The target is a Regulator of ribonuclease activity B domain-containing protein from Gammaproteobacteria.

Target sequence: MRKLLISLMAMLGFSGVQAAEFPPNVEMNAKTIQALIDAGSDPSKPHPLEHHFYCFSSDLLKKLMAKGESLGYRVANVGDNVHDGTHYWYGDLIKETVLDIKVINSENSLMLKLASEFDADYDGWGTPVVE

Starting minibinder sequence: MEILEILKKYDADKIIEFVLDGKKFVENDDSFLERYEIIEVEPEEDDDDDVVILYVEVIPKKK

Folding the sequences together gives this model.
Amino acid sequence: MRKLLISLMAMLGFSGVQAAEFPPNVEMNAKTIQALIDAGSDPSKPHPLEHHFYCFSSDLLKKLMAKGESLGYRVANVGDNVHDGTHYWYGDLIKETVLDIKVINSENSLMLKLASEFDADYDGWGTPVVE
Amino acid sequence: MEILEILKKYDADKIIEFVLDGKKFVENDDSFLERYEIIEVEPEEDDDDDVVILYVEVIPKKK
Repeated sequence: MRKLLISLMAMLGFSGVQAAEFPPNVEMNAKTIQALIDAGSDPSKPHPLEHHFYCFSSDLLKKLMAKGESLGYRVANVGDNVHDGTHYWYGDLIKETVLDIKVINSENSLMLKLASEFDADYDGWGTPVVE
Repeated sequence: MEILEILKKYDADKIIEFVLDGKKFVENDDSFLERYEIIEVEPEEDDDDDVVILYVEVIPKKK
């Protein structure tokens, strides 16, 4: 929770300067894939990967979600909350994805680019175990 | 167990494994847990101090 709000503040400092490059979190993605396999997932099967976004603007989150839909993602779990007196909005972009590190790193990079474009925070992804 | 204290202790990147309605999920974002009522958190120690695995039991929030 506090980590989310700190991340959103930091993105204001990076959105213009880092626009040319959005490196994926390769180590975290690899470890997340391994945790899914250890929990019973078949990495060759499509999983409904949910990418989690957070924003301080309802309008910008709505635009981010609409952009994700135009790129082929499903929108789900849109809402808002208050943390330490700060109002924020959240939403998910979902796509069926195999657990291939190259695919997921490419998606991770795209999600970071989308977050930067709409002044939002992309904190990661998750999915159910698919046996 | 004090769930907020466990989450604060691991200010590094987290991998969350949880069960909801008999289905297993894995997440690498602990902010997602705000959408649920957390009943229990059990950390797993490993050799990687930069990433921690947490086993979490949740139920849906009311409404």

Every structure and outcome here is a computational prediction, not a laboratory measurement.

## Trial 1: V51T

V51T is predicted to strengthen binding. The binder's V51 sits in a loop, resting against M28 and K31 on a target helix. Threonine has nearly the same shape and keeps that packing, while adding a hydrogen bond to the target's K31. A polar contact gained with no extra bulk probably explains the improvement. This variant becomes the parent sequence, on which further mutations are made.

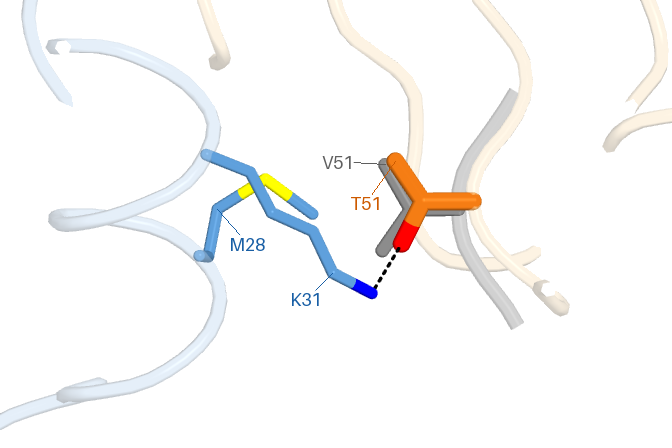
V51T beside target M28 and K31, with the old side chain in gray, the new one in orange and target residues in blue. Here and below, any dashes link polar atoms that lie close in one sampled model; only those that persist from model to model count as bonds in the text.

## Trial 2: E2T

E2T is predicted to weaken binding, so it is dropped. Neither residue at this loop position holds a lasting contact with the target. Elsewhere, the binder's D13 and I15 lose their packing around target M28, while its E17 and K24 reach target A39. This suggests a shift along the target helix, though the contacts don't reveal why.

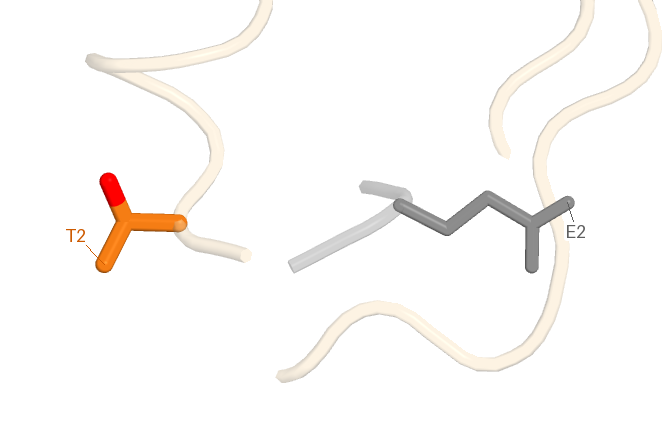
E2T, with the old binder laid onto the new pose and no target residue close enough to draw.

## Trial 3: E27S + D29S

With E27S + D29S, the design is predicted to bind more weakly, and the parent sequence stays. On the binder's second strand, E27 hydrogen-bonds to target H52 and the G126 backbone; serine bonds to the W125 backbone instead. In the following loop, S29 removes a negative charge near target D123 and hydrogen-bonds to it, but the binder's N28 loses its packing against target T32. Neither mutation can be blamed separately.

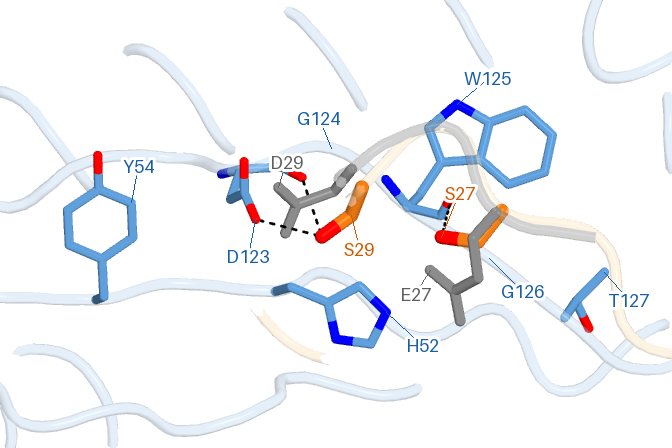
E27S + D29S near target H52, D123, W125 and G126.

## Trial 4: D13R + V26A

D13R + V26A is predicted to destabilize the complex severely and is discarded. In the parent sequence, loop residue D13 touches target M28, while V26 nestles against target A35 and L36 and pairs its backbone with T127. The variant cannot be placed reliably. Alanine may leave a hydrophobic gap, or arginine may fit poorly beside the helix.

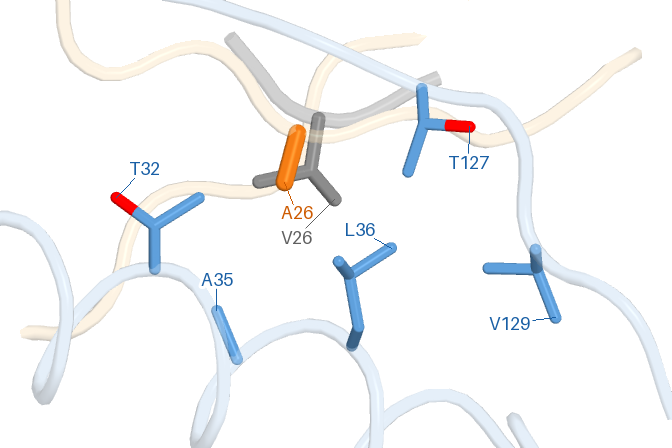
V26A among target T32, A35, L36, T127 and V129.

## Trial 5: F25K + E27S

By the model, F25K + E27S is far less likely to bind, and neither mutation is kept. Both lie on the binder's second strand, where F25 covers target T127 and P128, and E27 meets target H52 and G126. No dependable arrangement emerges for the variant. Trading an aromatic ring for a flexible, charged lysine is a plausible cause, but it is not tested alone.

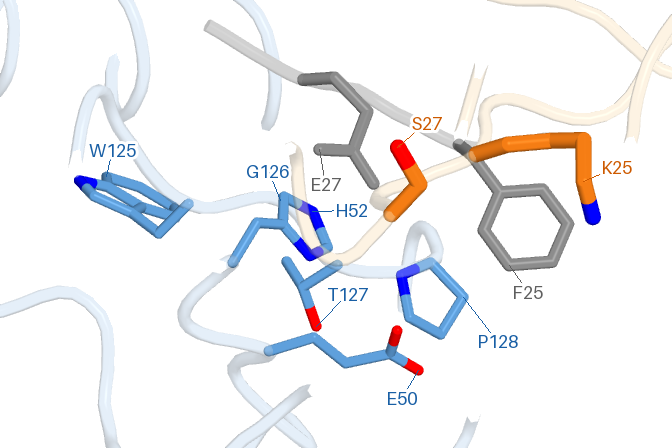
F25K + E27S laid onto the earlier design's pose, near target E50, H52, T127 and P128.

## Trial 6: S31K + F32L + E34D

The loop mutations S31K + F32L + E34D are predicted to stabilize the complex. The binder's S31 touches only target Y54, whereas lysine also reaches Y88. L32 leans on target H52, replacing F32's backbone hydrogen bond to Y54. D34 retains the hydrogen bonds to target H83 and Y88 and adds one from its backbone to N81. Together they seem to fit this aromatic face of the target's sheet better, and all three join the parent sequence.

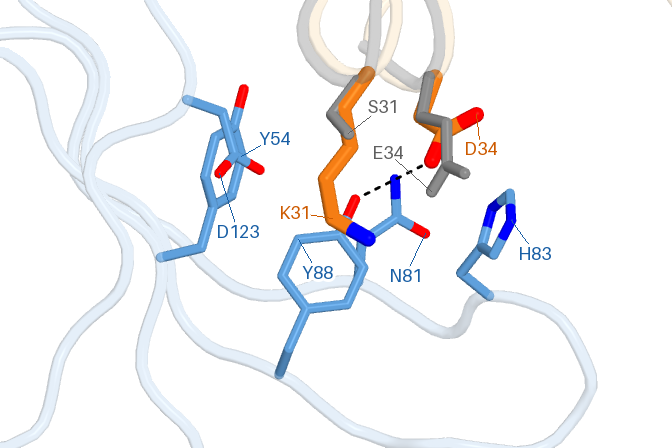
S31K and E34D with target Y54, N81, H83 and Y88.

## Trial 7: K24E + L32K

K24E + L32K leaves predicted binding about the same and is not adopted. Binder position 24 pairs with target V129 through its backbone, which glutamate does just as lysine did. K32 stays against target H52 and adds a salt bridge to E50 and a backbone hydrogen bond to Y54. Exposed salt bridges often yield little because water competes for the charges, though the mutations might also offset each other.

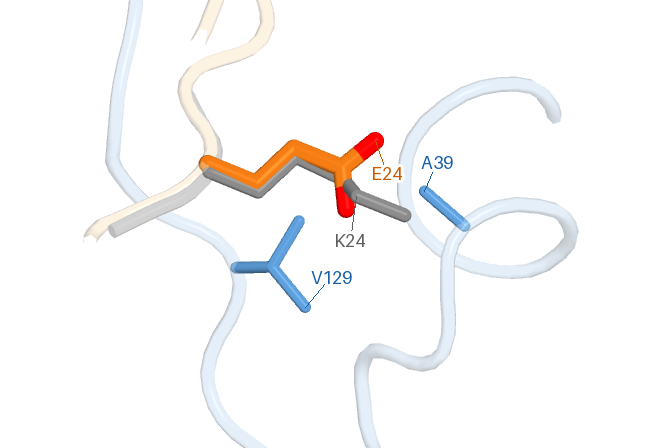
K24E beside target A39 and V129.

## Trial 8: K14E + E27N + D29L

K14E + E27N + D29L is predicted to weaken binding greatly, so the parent sequence stands. Beforehand, the binder's K14 only grazes target M28, E27 hydrogen-bonds to target H52, and D29 sits among target H52, Y54, D123 and G124. Afterward, the model finds no trustworthy placement. Leucine may crowd that polar site, but the three effects cannot be separated.

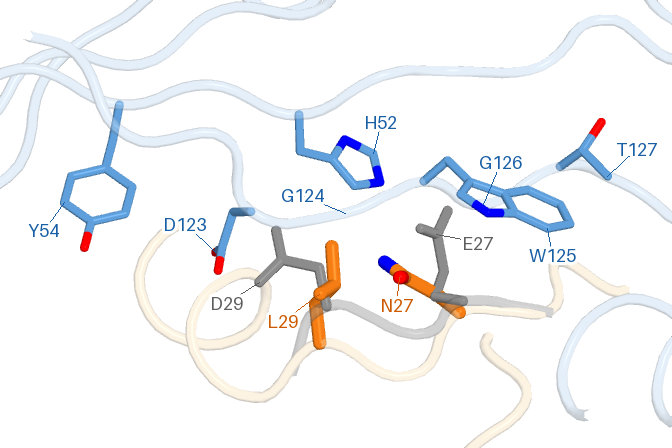
E27N and D29L near target H52, Y54, D123 and G126.

## Trial 9: D29F

D29F is predicted to destabilize the complex and is left behind. Phenylalanine still touches target H52, D123 and G124, but loses aspartate's packing and hydrogen bond with Y54. The binder's E27 and L32 also stop resting against target H52. Although the loop gains backbone hydrogen bonds to target D123, the large ring appears to disturb its neighbors.

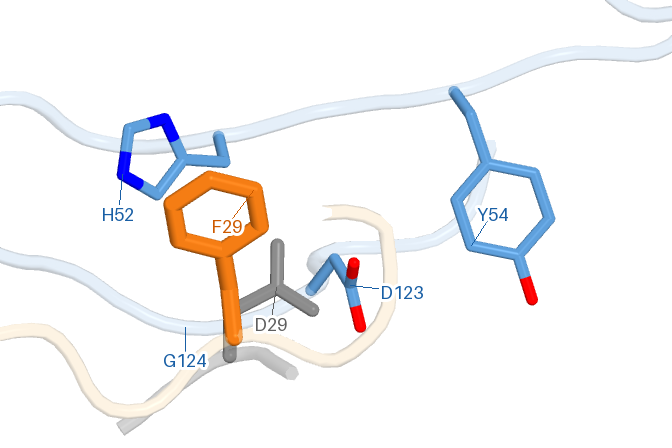
D29F among target H52, Y54, D123 and G124.

## Trial 10: L32H + R35V

The L32H + R35V variant is predicted to bind more weakly and is set aside. The binder's R35 lies against target Y90 and forms a salt bridge with D92; the short, uncharged valine does neither. Binder K31 also slips off target Y88. H32 gains a hydrogen bond to target H52, so losing arginine looks the likelier cause, though it isn't isolated.

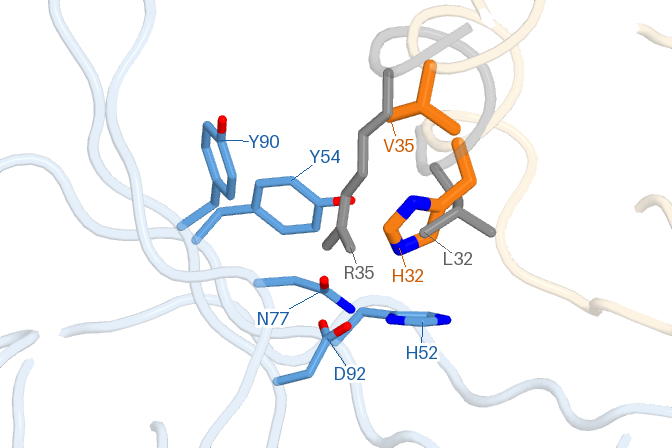
L32H + R35V with target H52, Y54, Y90 and D92.

## Trial 11: F18M

F18M is predicted to strengthen binding and enters the parent sequence. Position 18 lies on the binder's first strand, and neither side chain consistently touches the target. Elsewhere, binder F25 gains packing against target T127, while E27 loses packing against target H52. The flexible methionine may let the binder settle differently, but the contacts offer no clear explanation.

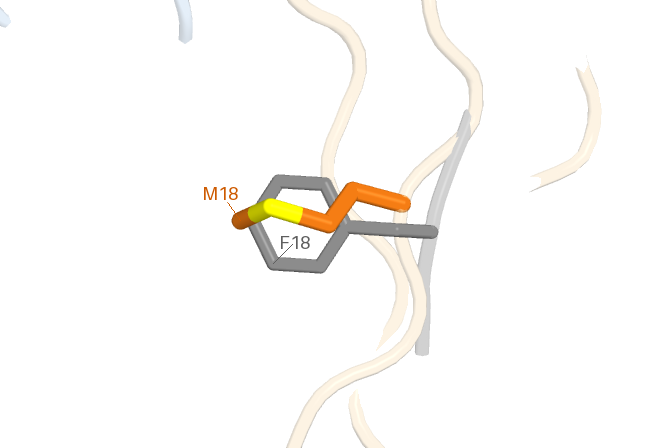
F18M, with no target residue near enough to show.

## Trial 12: F25P + K31I

F25P + K31I makes the design far less likely to bind, by the model, and is rejected. The binder's F25 normally covers target T127 and P128, while its K31 touches target Y54 and forms salt bridges with D121 and D123. The variant has no reliable bound position. Either mutation could be responsible: proline tends to distort strands, and isoleucine cannot pair with acidic residues.

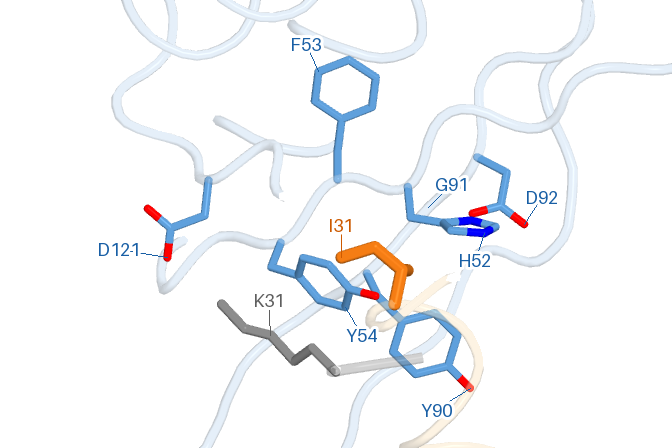
K31I laid onto the earlier design's pose, near target H52, Y54, Y90, D92 and D121.

## Trial 13: D29A

Predicted binding is essentially unchanged by D29A, so the parent sequence keeps aspartate. Alanine stays against target H52, D123 and G124, giving up the hydrogen bond to Y54 but removing a negative charge beside D123. The backbone of binder residues 30 to 32 gains hydrogen bonds to target D123, while some packing on the target helix disappears. The gains and losses seem to cancel.

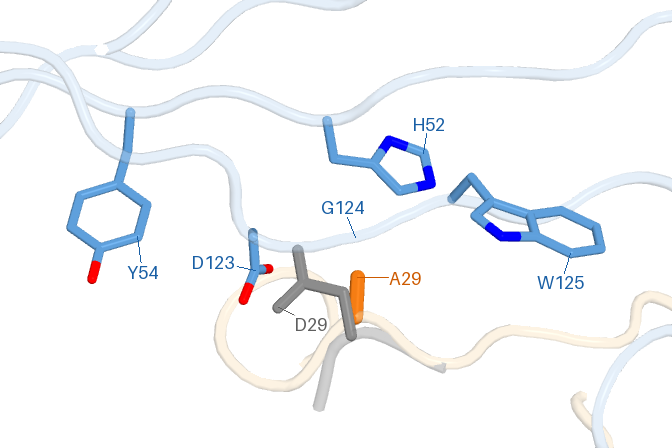
D29A beside target H52, Y54, D123 and G124.

## Trial 14: K9L + D29F

K9L + D29F is predicted to weaken binding sharply and goes no further. Position 9, on the binder's helix, has no persistent target contact before or after. F29 loses contact with target Y54 and G124, and binder L32 loses its backbone hydrogen bond to Y54. The drop is larger than for D29F alone, which could reflect K9L or the M18 now in the parent sequence.

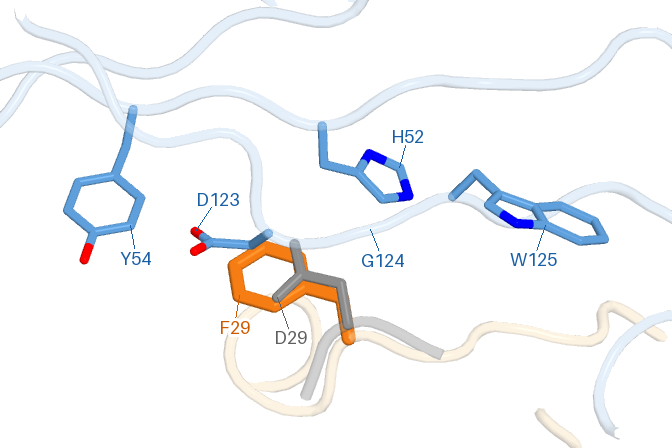
D29F with target H52, Y54, D123, G124 and W125.

## Trial 15: N28D

N28D makes little difference to predicted binding and is not retained. In the binder's loop, aspartate gives up asparagine's packing against target M28 and W125 and its hydrogen bond to T32. It still touches T32 and keeps the hydrogen bonds to the W125 backbone, which may be what matters most here.

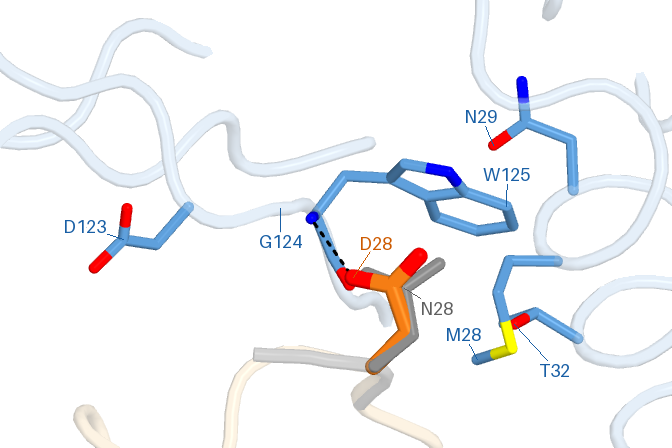
N28D near target M28, T32 and W125.

## Trial 16: E27S + D29A

With E27S + D29A, the design is predicted to bind more tightly, and both mutations are carried forward. S27 exchanges glutamate's hydrogen bonds to target H52 and G126 for one to the W125 backbone. A29 fits against target H52, D123 and G124 without a repelling charge, and binder F25 now also reaches target E50 and G126.

D29A alone is neutral on this same parent sequence, so E27S appears to tip the balance, at least alongside alanine. The contrast with trial 3 could come from the serine at position 29 there, or from the mutations adopted since.

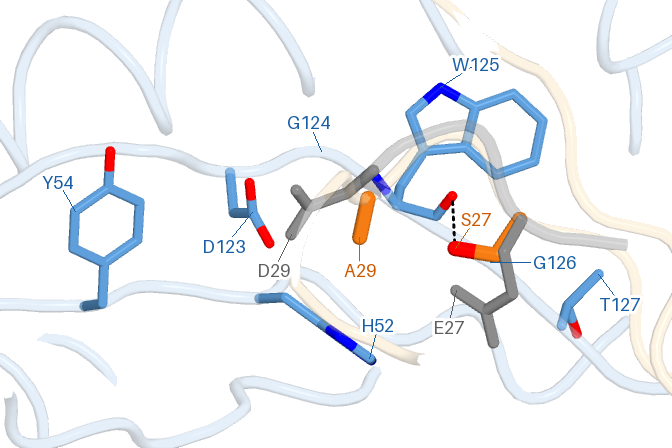
E27S + D29A among target H52, D123, G124, W125 and G126.

## Trial 17: D30Q

D30Q is predicted to bind about as well as the parent sequence, which stays in place. Glutamine removes a negative charge near target D123, but both residues hold D123 through the binder's backbone. That may be why this side-chain swap matters so little.

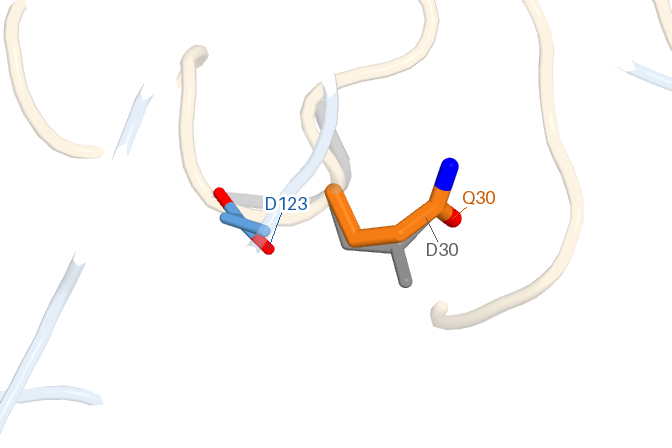
D30Q beside target D123.

## Trial 18: K14I + D30Q

K14I + D30Q is predicted to destabilize the complex and is dropped. Q30 keeps a backbone hydrogen bond to target D123, while I14 loses lysine's faint contact with target M28. Since D30Q alone changes little, suspicion falls on K14I.

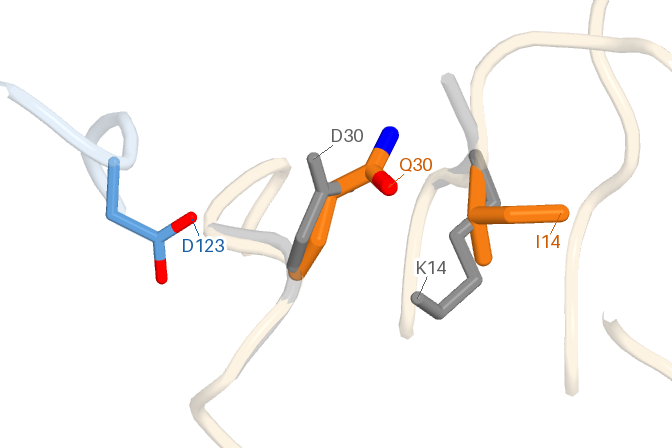
K14I + D30Q, with target D123 shown.

## Trial 19: K14I

K14I alone is also predicted to weaken binding, so lysine stays. Here both side chains merely brush target M28. Farther away, binder R35 loses its hold on target H52 and binder D49 its packing against target K31, although the binder's D13 and L32 gain contacts. The effect seems indirect, perhaps because a branched hydrophobic residue suits this loop poorly.

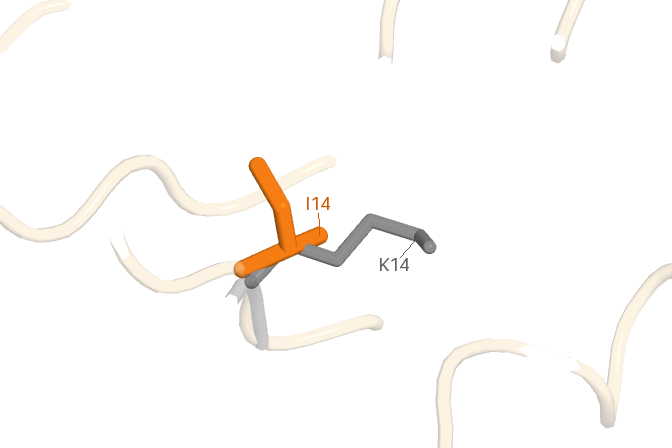
K14I, with no target residue within drawing range.

## What the target wants from a binder

The best design comes from trial 16 and carries F18M + E27S + D29A + S31K + F32L + E34D + V51T. It is predicted to bind far more tightly than the starting design, with a confidently modelled interface.

Final sequence: MEILEILKKYDADKIIEMVLDGKKFVSNADKLLDRYEIIEVEPEEDDDDDTVILYVEVIPKKK

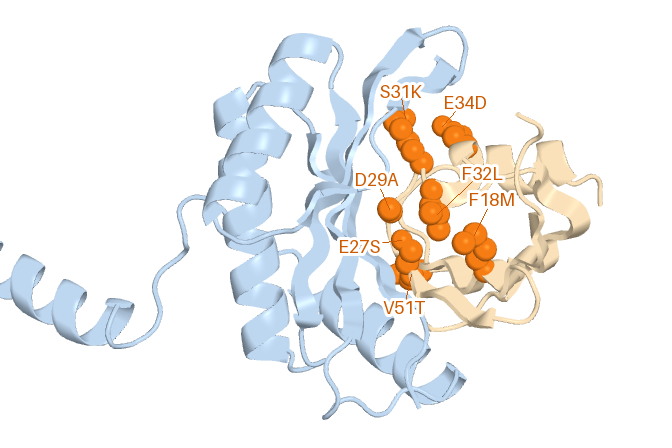
The final complex, with the target in pale blue, the binder in pale orange and side chains that differ from the start as orange spheres.

The predictions favor a binder whose residues 24 to 28 run alongside the target's backbone, hydrogen-bonding to V129, T127 and W125. Hydrophobic side chains support this pairing, with binder F25 over target T127 and P128, and V26 against target L36. Small residues do best together at binder positions 27 and 29: serine reaches the target backbone, and alanine fits beside target H52 and D123.

In the following loop, the favored combination has lysine at 31 against target Y54 and Y88, aspartate at 34 bonding to target H83 and Y88, and arginine at 35 pairing with target D92. At the target helix, binder I15 supplies packing, and threonine at 51 adds a hydrogen bond to target K31.

The predictions disfavor a bulky ring at binder position 29, as well as the combinations that remove F25, V26 or R35. They also discourage E2T and K14I, so even positions that scarcely meet the target deserve care.